# Shaping a minibinder against a bacterial DUF5329 protein

The target was a bacterial protein containing a DUF5329 domain. Its binding site brought together a lysine-bearing helix, a serine-rich loop with an exposed isoleucine, and a turn between two strands.

Target sequence: MAICKRITATLFTALTAGLLLVSEAFALSPQEETRVENLLTAVGKQEQLIFIRNGSEHNAADAESHLCLKLSKTKKRLSTAEQFVDKVASGSSISGKPYQVKLPGKDPVDAKVYLTELLAETDKAAAAKPE

The starting design was a helical minibinder of 78 residues: SEKEKIKEFVKEIIEVLKNKDLSEEEQIKELNKYLKEFLKEFGPEKKKEFQKELKKKIKGVDEPHPENIDFLELFFLQ

This is the structural model for those sequences.
Amino acid sequence: MAICKRITATLFTALTAGLLLVSEAFALSPQEETRVENLLTAVGKQEQLIFIRNGSEHNAADAESHLCLKLSKTKKRLSTAEQFVDKVASGSSISGKPYQVKLPGKDPVDAKVYLTELLAETDKAAAAKPE
Amino acid sequence: SEKEKIKEFVKEIIEVLKNKDLSEEEQIKELNKYLKEFLKEFGPEKKKEFQKELKKKIKGVDEPHPENIDFLELFFLQ
């Protein structure tokens, strides 16, 4: 935003490059926040899901609540739902351990992989219901 | 120095995390004590340096209450 307001001798070239670099620093738009909220609601509805963080198992409701809390504390530093999945919901920034998801009858998978696929599904479901 | 004092806070946090004599709630109370003292001395702008030093030292730590890692993470996300 601030770069878009600059008018200098190098304005056109610097403005284009600056706009591309700045876009990733903005808070989640209402549309992107809705994409994350739809994703987290879908996690909570997966009643048989076990979410594994830092060696502890959590049910779907606990996972939804925890990820919603992380969203509330990070959304001003994120630009997209994909960034939330990749940078926030994928693992612990303190321990460095990836989060994992276990579904009945399946091996645990990284939460990043599971949530990336689930985001695509919730996006597809949202597109089937026109605004 | 400022960096040395931050490393001292990291050391205290690690000692609390490793302390098998503390319950989960007792550990959270001790962590809160040191986190409040850190904020009082350095303010929130030094949280990134604190987190960086903590992340280096926490690898390989055998902690009895892994749920309290979530508590620390939420502190640094603020």
């Amino acid at each position: 935003m601030a770069i878009c307001k600059r008018i200098t001798a190098t304005l056109f070239t610097a403005l284009t490059a600056g706009l591309l670099l700045v876009s990733e620093a903005f808070a989640l738009s209402p549309q992107e926040e809705t994409r994350v909220e739809n994703l987290l609601t879908a996690v909570g509805k997966q009643e048989q899901l076990i979410f594994i963080r830092n060696g502890s198992e959590h049910n779907a409701a606990d996972a939804e609540s925890h990820l919603c809390l992380k969203l509330s504390k990070t959304k001003k530093r994120l630009s997209t739902a994909e960034q939330f999945v990749d940078k926030v919901a994928s693992g612990s920034s303190i321990s460095g351990k990836p989060y994992q998801v276990k579904l009945p009858g399946k091996d645990p998978v990284d939460a990043k992989v599971y949530l990336t696929e689930l985001l695509a599904e919730t996006d597809k479901a949202a597109a089937a219901k026109p605004e | 120095s400022e960096k040395e004092k931050i490393k001292e806070f990291v050391k205290e946090i690690i000692e609390v995390l490793k302390n098998k004599d503390l319950s989960e709630e007792e550990q959270i109370k001790e962590l809160n004590k040191y986190l409040k003292e850190f904020l009082k001395e350095f303010g929130p702008e030094k949280k990134k340096e604190f987190q960086k030093e903590l992340k280096k030292k926490i690898k390989g730590v055998d902690e009895p209450h892994p749920e309290n890692i979530d508590f620390l993470e939420l502190f640094f996300l603020q």

None of these binders was made or assayed, so every structure and outcome here is a computed prediction.

In the starting model, the binder's fourth helix lay across the site. Its D70 formed a salt bridge with target R53, while its E73 paired with target K70 and hydrogen-bonded to the serine-rich loop. Side chains from the binder's third and fourth helices gathered around target I94.

## The binder's tail and third helix

The first candidate carried Q78W, and its predicted affinity for the target fell. The original glutamine, at the binder's C-terminus, had rested against target K73. Tryptophan can lie favorably along a lysine, but this candidate could not be placed reliably on the target, so the reason stayed unclear. The starting design was kept.

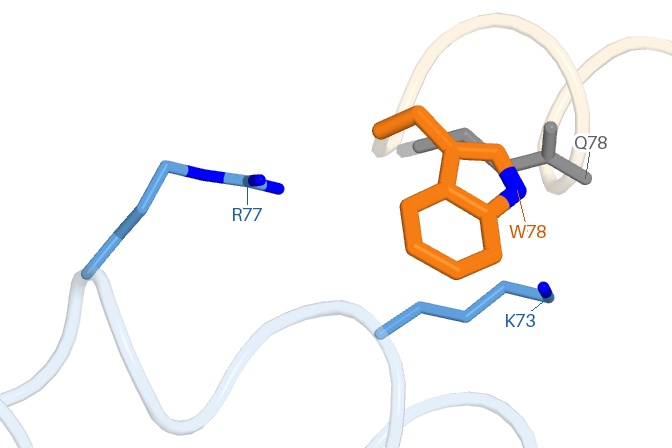
Q78W laid onto the earlier design's pose, with the old side chain in gray, the new one in orange, and target K73 and R77 in blue. These views use one predicted model apiece and draw its polar contacts as dashes; the discussion ignores those that don't recur across predictions.

With the starting design as the baseline, E15K, Q51T and E63F together raised predicted affinity. In the third helix, binder Q51 had hydrogen-bonded to target S93 and leaned on I94, whereas the shorter threonine only grazed I94. Binder E63, in a loop, had brushed target K97, and its replacement found no steady partner. Neither residue at position 15, in the first helix, had one either.

Elsewhere, binder I58 gained contact with target S95 and binder F76 lost contact with target I94. These shifts did not readily explain the gain or single out a mutation. All three were carried forward in the best design so far.

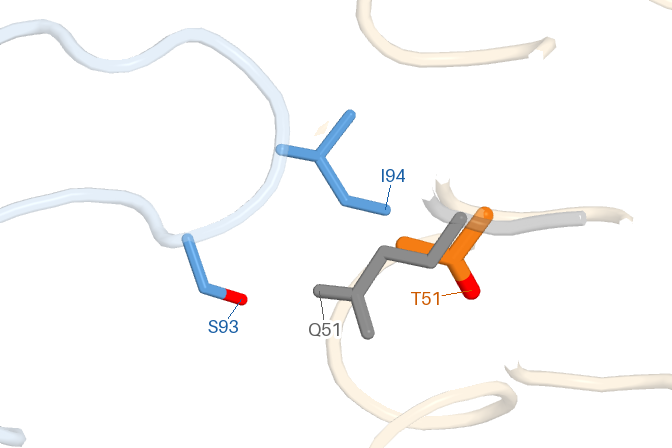
Q51T beside target S93 and I94.

## The fourth helix and its surroundings

For D70W with E73Q, the predicted binding outlook was strongly negative. Binder D70 had paired with target R53 and hydrogen-bonded to N54. Binder E73 had paired with target K70 and hydrogen-bonded to Y99 and to both the side chain and backbone of S93. The candidate had no dependable binding mode. Removing both negative charges opposite basic residues was a plausible cause, although the tryptophan's bulk may also have mattered.

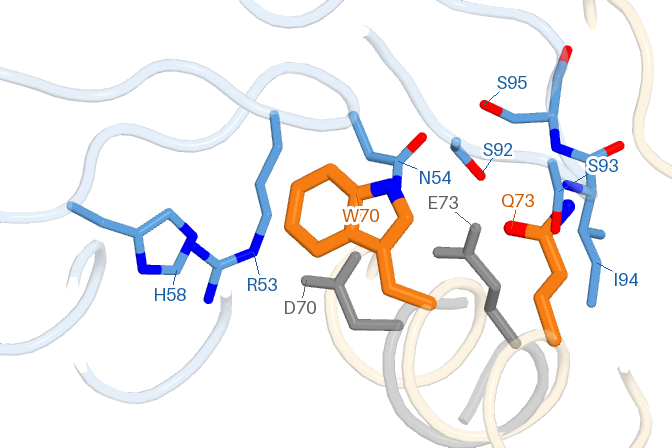
D70W and E73Q laid onto the earlier pose, near target R53, N54, S92, S93 and I94.

When the binder carried I58Y, I69Q and Q78W, its computed affinity dropped sharply. Binder I58, in the third helix, had sat against target I94 and S95, and binder I69, in the fourth, against target N54 and I94. The terminal glutamine had only skimmed target K73. The new arrangement was uncertain, but a larger ring and a polar amide may have spoiled the nonpolar cover over I94, and Q78W had already fared poorly alone.

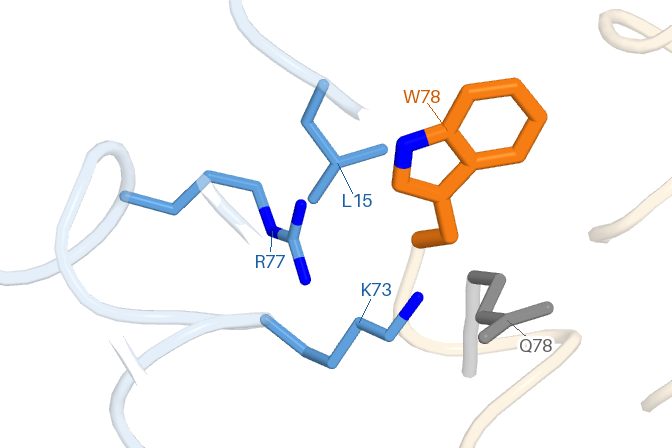
Q78W with target L15, K73 and R77.

Relative to the best design so far, P66S and E67Y greatly lowered predicted affinity. At the start of the fourth helix, binder P66 had rested on target N54, while binder E67 lightly touched target S56 and H58. The candidate's position was too uncertain to read new contacts. Proline restricts the backbone and often suits a helix's first turn, so serine may have loosened this corner, but its effect could not be separated from the tyrosine's.

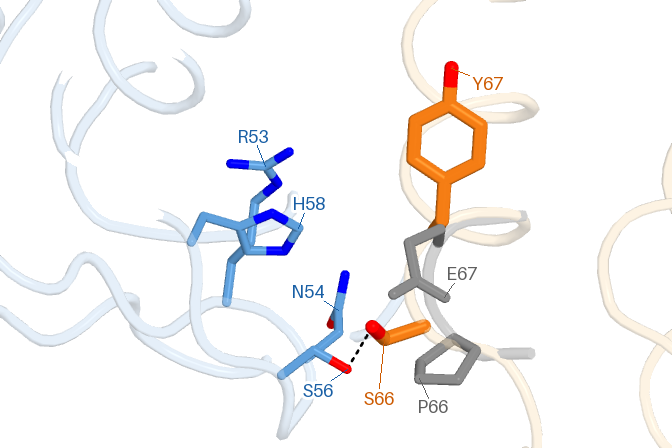
P66S and E67Y near target R53, N54, S56 and H58.

With D70Q, L77Y and Q78D, the modelled prospects for binding were much poorer. Glutamine could not reproduce the salt bridge from binder D70 to target R53. In the tail, binder L77 had lain against target K70, K73 and T74, with its backbone hydrogen-bonded to target R77, while binder Q78 was marginal. No convincing complex emerged. The missing charge at position 70 was again a suspect, though the tail mutations could have contributed.

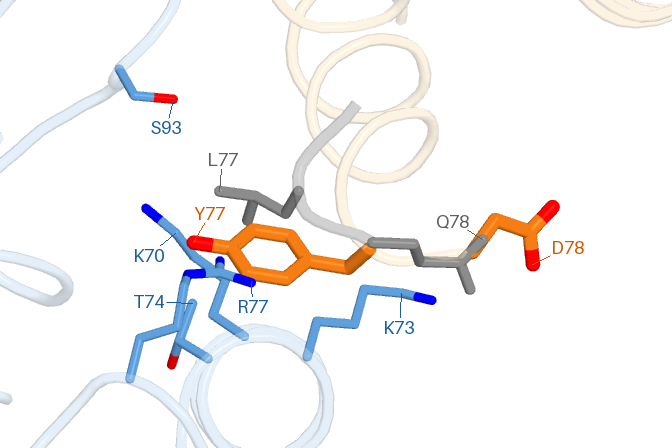
L77Y and Q78D laid onto the earlier pose, with target K70, K73, T74 and R77.

Given D62M alone, the binder was expected to lose a great deal of affinity. This aspartate, in the loop before the fourth helix, had made only glancing contact with target K97, yet the methionine candidate had no well-defined placement. So light a contact hardly explained the loss. The aspartate may have supported the loop's shape or attracted the lysine from a distance.

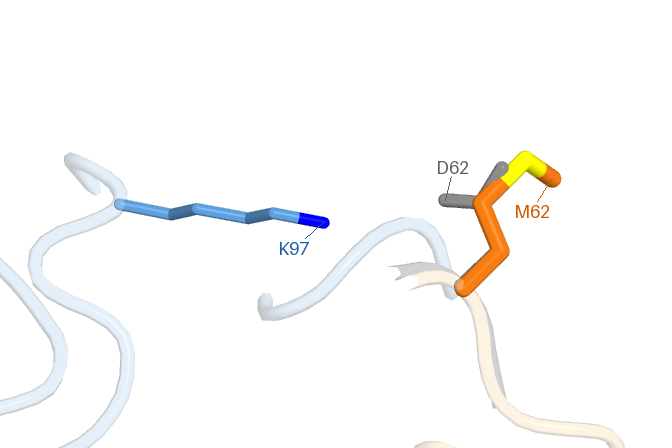
D62M laid onto the earlier pose beside target K97.

Against the same baseline, D70A and Q78E cut predicted affinity steeply. Alanine removed the carboxylate that had engaged target R53 and N54, and glutamate added one at the binder's tip, near target K73. The resulting contacts could not be assigned. Because net charge was unchanged, the result suggested that the location of an acid mattered more than the total, although D70 was never mutated alone.

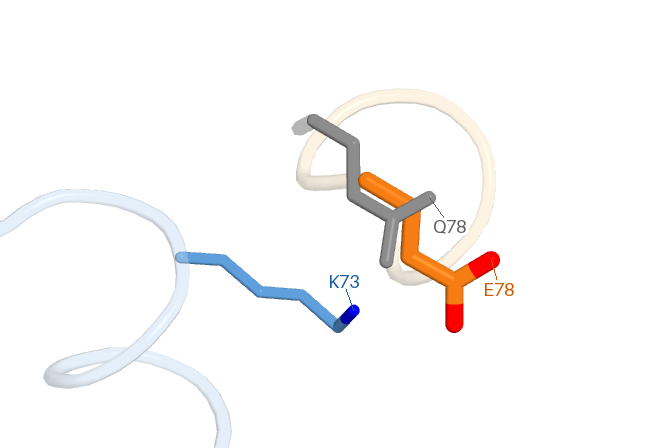
Q78E laid onto the earlier pose beside target K73.

The computed outlook for L74Y with Q78A was strongly unfavorable. Binder L74 had fitted against L69 and K73 on the target's helix, and binder Q78 had grazed that same lysine. The model offered no trustworthy placement for the candidate. Leucine suits a patch formed by another leucine and a lysine's hydrocarbon stem, and tyrosine may have been too large there, but trimming the terminal glutamine could also have cost something.

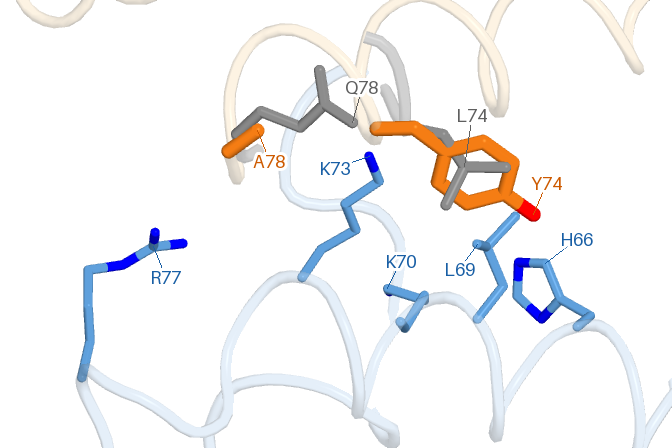
L74Y and Q78A with target H66, L69, K70, K73 and R77.

When the binder carried E67S, its predicted affinity rose. The glutamate had brushed target S56 and H58, and the serine kept only a faint touch on H58. No new contact accounted for the gain, so perhaps a small, neutral side chain was simply easier to accommodate at this rim. E67S joined the three earlier mutations in the best design so far.

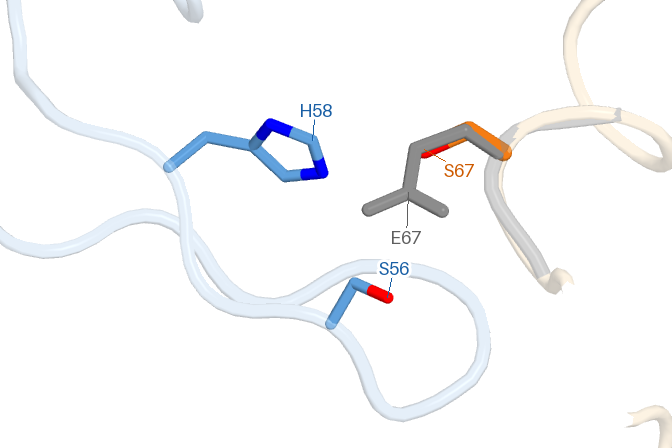
E67S beside target S56 and H58.

## The target's serine-rich loop and neighboring helix

Compared with that design, K55R and F76L increased modelled affinity. In the third helix, binder K55 had leaned on target I94. Arginine kept that contact, lay against target S93 and hydrogen-bonded to its backbone, as its long reach and guanidinium donors equip it to do. In the fourth helix, binder F76 no longer had a steady partner, and leucine just reached target I94. The new hydrogen bond was an attractive explanation, but the mutations arrived together and both were kept.

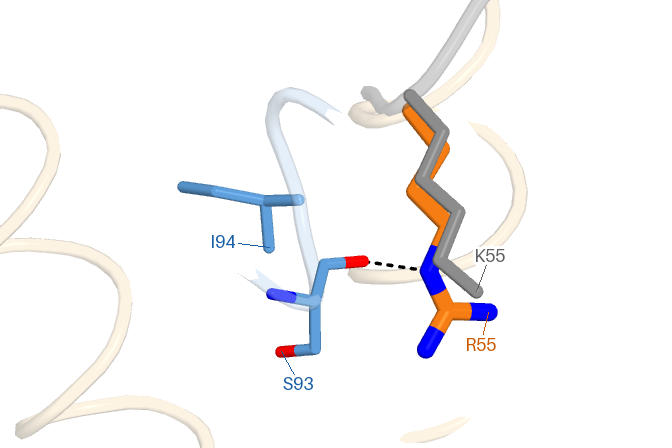
K55R with target S93 and I94.

For L77Y alone, the predicted outlook was negative. The tyrosine lay against target K70, K73 and T74, just as the leucine had. However, binder L54 lost contact with target I94, and binder L74 with target K73. In this background the ring may have shifted the binder without making a compensating interaction. Leucine stayed in the best design so far.

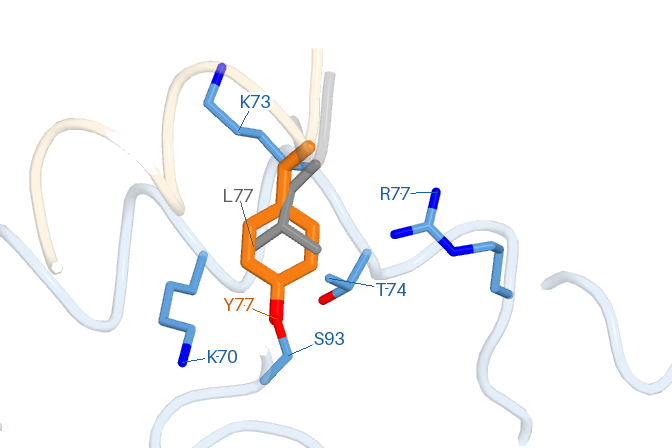
L77Y among target K70, K73, T74, R77 and S93.

With L17I and L77Y together, the binder's expected affinity went up. This time the tyrosine hydrogen-bonded to target K70 as well as lying against K70, K73 and T74, and binder F63 settled onto target N54 and S95. In exchange, binder I58 left target S95, binder L74 left target K73, and binder D62 lost a salt bridge that it had by then formed with target K97.

Only L17I distinguished this candidate from the previous one, yet neither residue at that first-helix position steadily touched the target. Its effect was presumably indirect, perhaps through the binder's internal packing. Both mutations were carried forward.

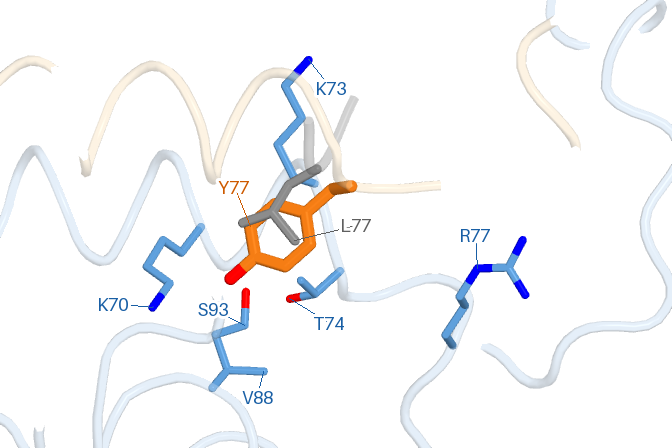
L77Y with target K70, K73, T74, R77, V88 and S93.

Set against this updated design, R55K and E73D lowered predicted affinity severely, although both preserved charge. Binder K55 touched target S93 and I94 but lacked the arginine's backbone hydrogen bond. Binder D73 still hydrogen-bonded to the serine-rich loop, but lost the salt bridge to target K70 and the hydrogen bond to target Y99, probably because aspartate is a methylene shorter.

The fourth helix also gave up contacts from binder P66 and D70 to target N54, and from binder I69 to target I94. New contacts from binder L72 and L76 to I94, and from the binder's Y77 backbone to target R77, evidently did not compensate.

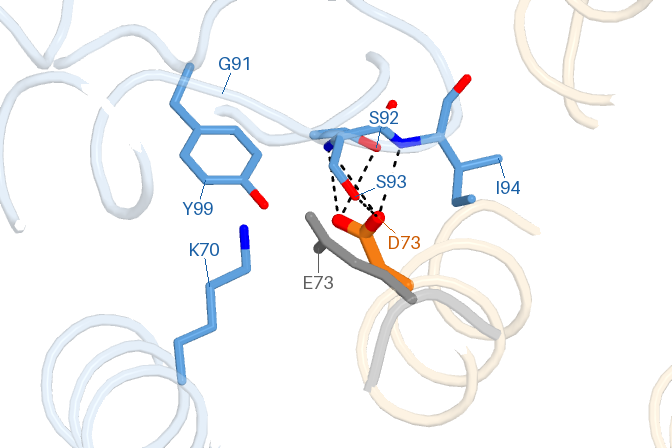
E73D with target K70, S92, S93, I94 and Y99.

The binding forecast for Y77W with Q78W was much worse. Binder W77 spread over target K73, T74, R77 and S93 and made a backbone hydrogen bond to R77, but lost the tyrosine's hold on target K70. Binder W78 rested on target K73, where glutamine had only grazed target R77. Losing K70 may have outweighed the added surface, though Q78W had also been unfavorable by itself.

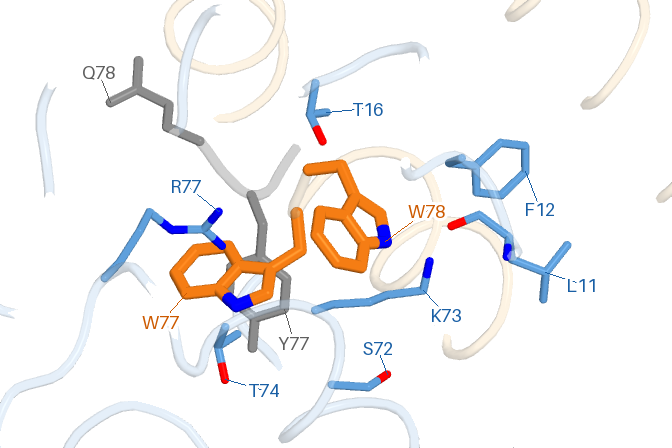
Y77W and Q78W near target S72, K73, T74 and R77, with L11, F12 and T16 also drawn.

When the binder carried R55K and I58A, its computed affinity declined. Lysine again lacked the hydrogen bond to the target's S93 backbone, and here it scarcely reached S93 or I94. Alanine still touched target I94, with less nonpolar surface to offer than isoleucine. Binder I69 lost its packing and D70 its hydrogen bond with target N54, and binder E73 no longer pressed against target S92. A looser grip by the third helix may have unsettled the fourth.

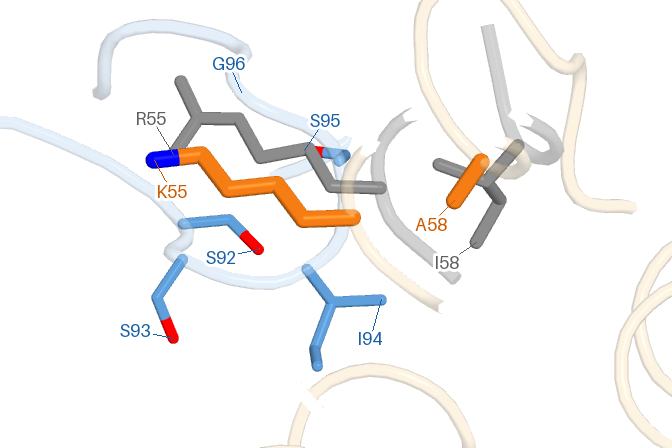
R55K and I58A along the target loop from S92 to G96.

## The edge beside the target's turn

Relative to the best design so far, F63D, P66T and L72M greatly reduced predicted affinity. Binder F63 had lain against target N54 and S95, and binder P66 against target N54 and S56, while binder L72 was at the fringe of target I94. No reliable bound arrangement was found. Replacing both rings with polar side chains may have removed useful packing around N54, although no mutation could be blamed individually.

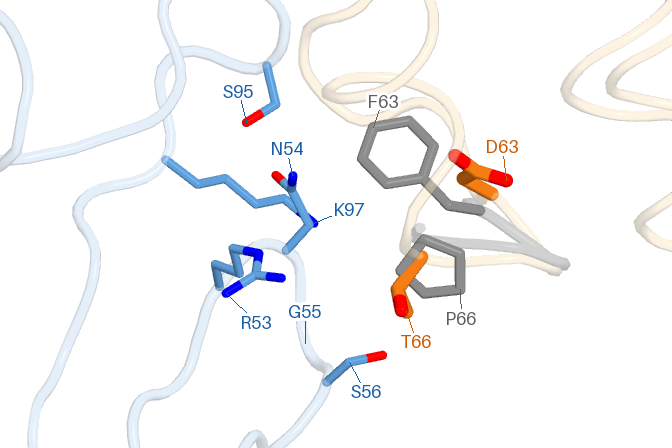
F63D and P66T laid onto the earlier pose, near target R53, N54, S56, S95 and K97.

## The interface as a whole

The best design overall was the candidate that added L17I and L77Y, and it was predicted to bind far better than the start. It also carried E15K, Q51T, K55R, E63F, E67S and F76L, and its interface was modelled with confidence.

Final sequence: SEKEKIKEFVKEIIKVIKNKDLSEEEQIKELNKYLKEFLKEFGPEKKKEFTKELRKKIKGVDFPHPSNIDFLELFLYQ

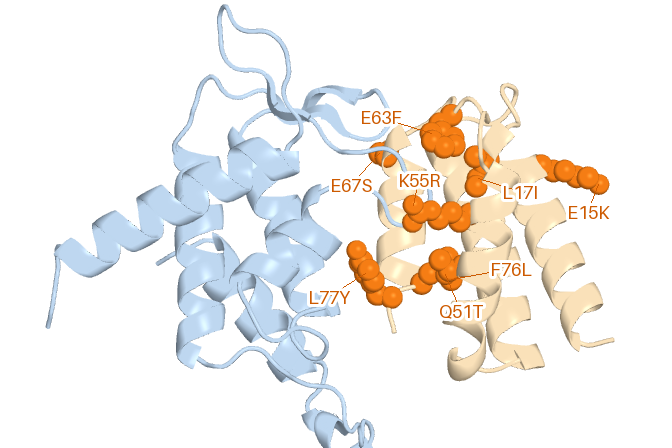
The final complex, with the target in pale blue, the binder in pale orange, and side chains that differ from the start as orange spheres.

The predictions favored a binder with precisely placed acids on its fourth helix: aspartate at 70 for target R53 and N54, and glutamate at 73, long enough to link target K70, S93 and Y99. Around these, they favored aliphatic side chains at binder positions 54, 58 and 69 to cover target I94, and arginine at 55 to reach the target's S93 backbone. Binder F63 and P66 supplied rings against target N54, with a small serine preferred to glutamate at 67. Along the target's helix, the favored binder residues were leucine at 74 and tyrosine at 77, the latter only in company with L17I.

The predictions argued against neutralizing the central acids, shortening E73, replacing D62 with methionine, or loading the binder's tail with tryptophan. Candidates that disturbed the packing around target I94 or N54 with polar or very differently sized side chains also fared poorly. Most of these preferences came from combined mutations, so they were firmer for groups of positions than for any single residue.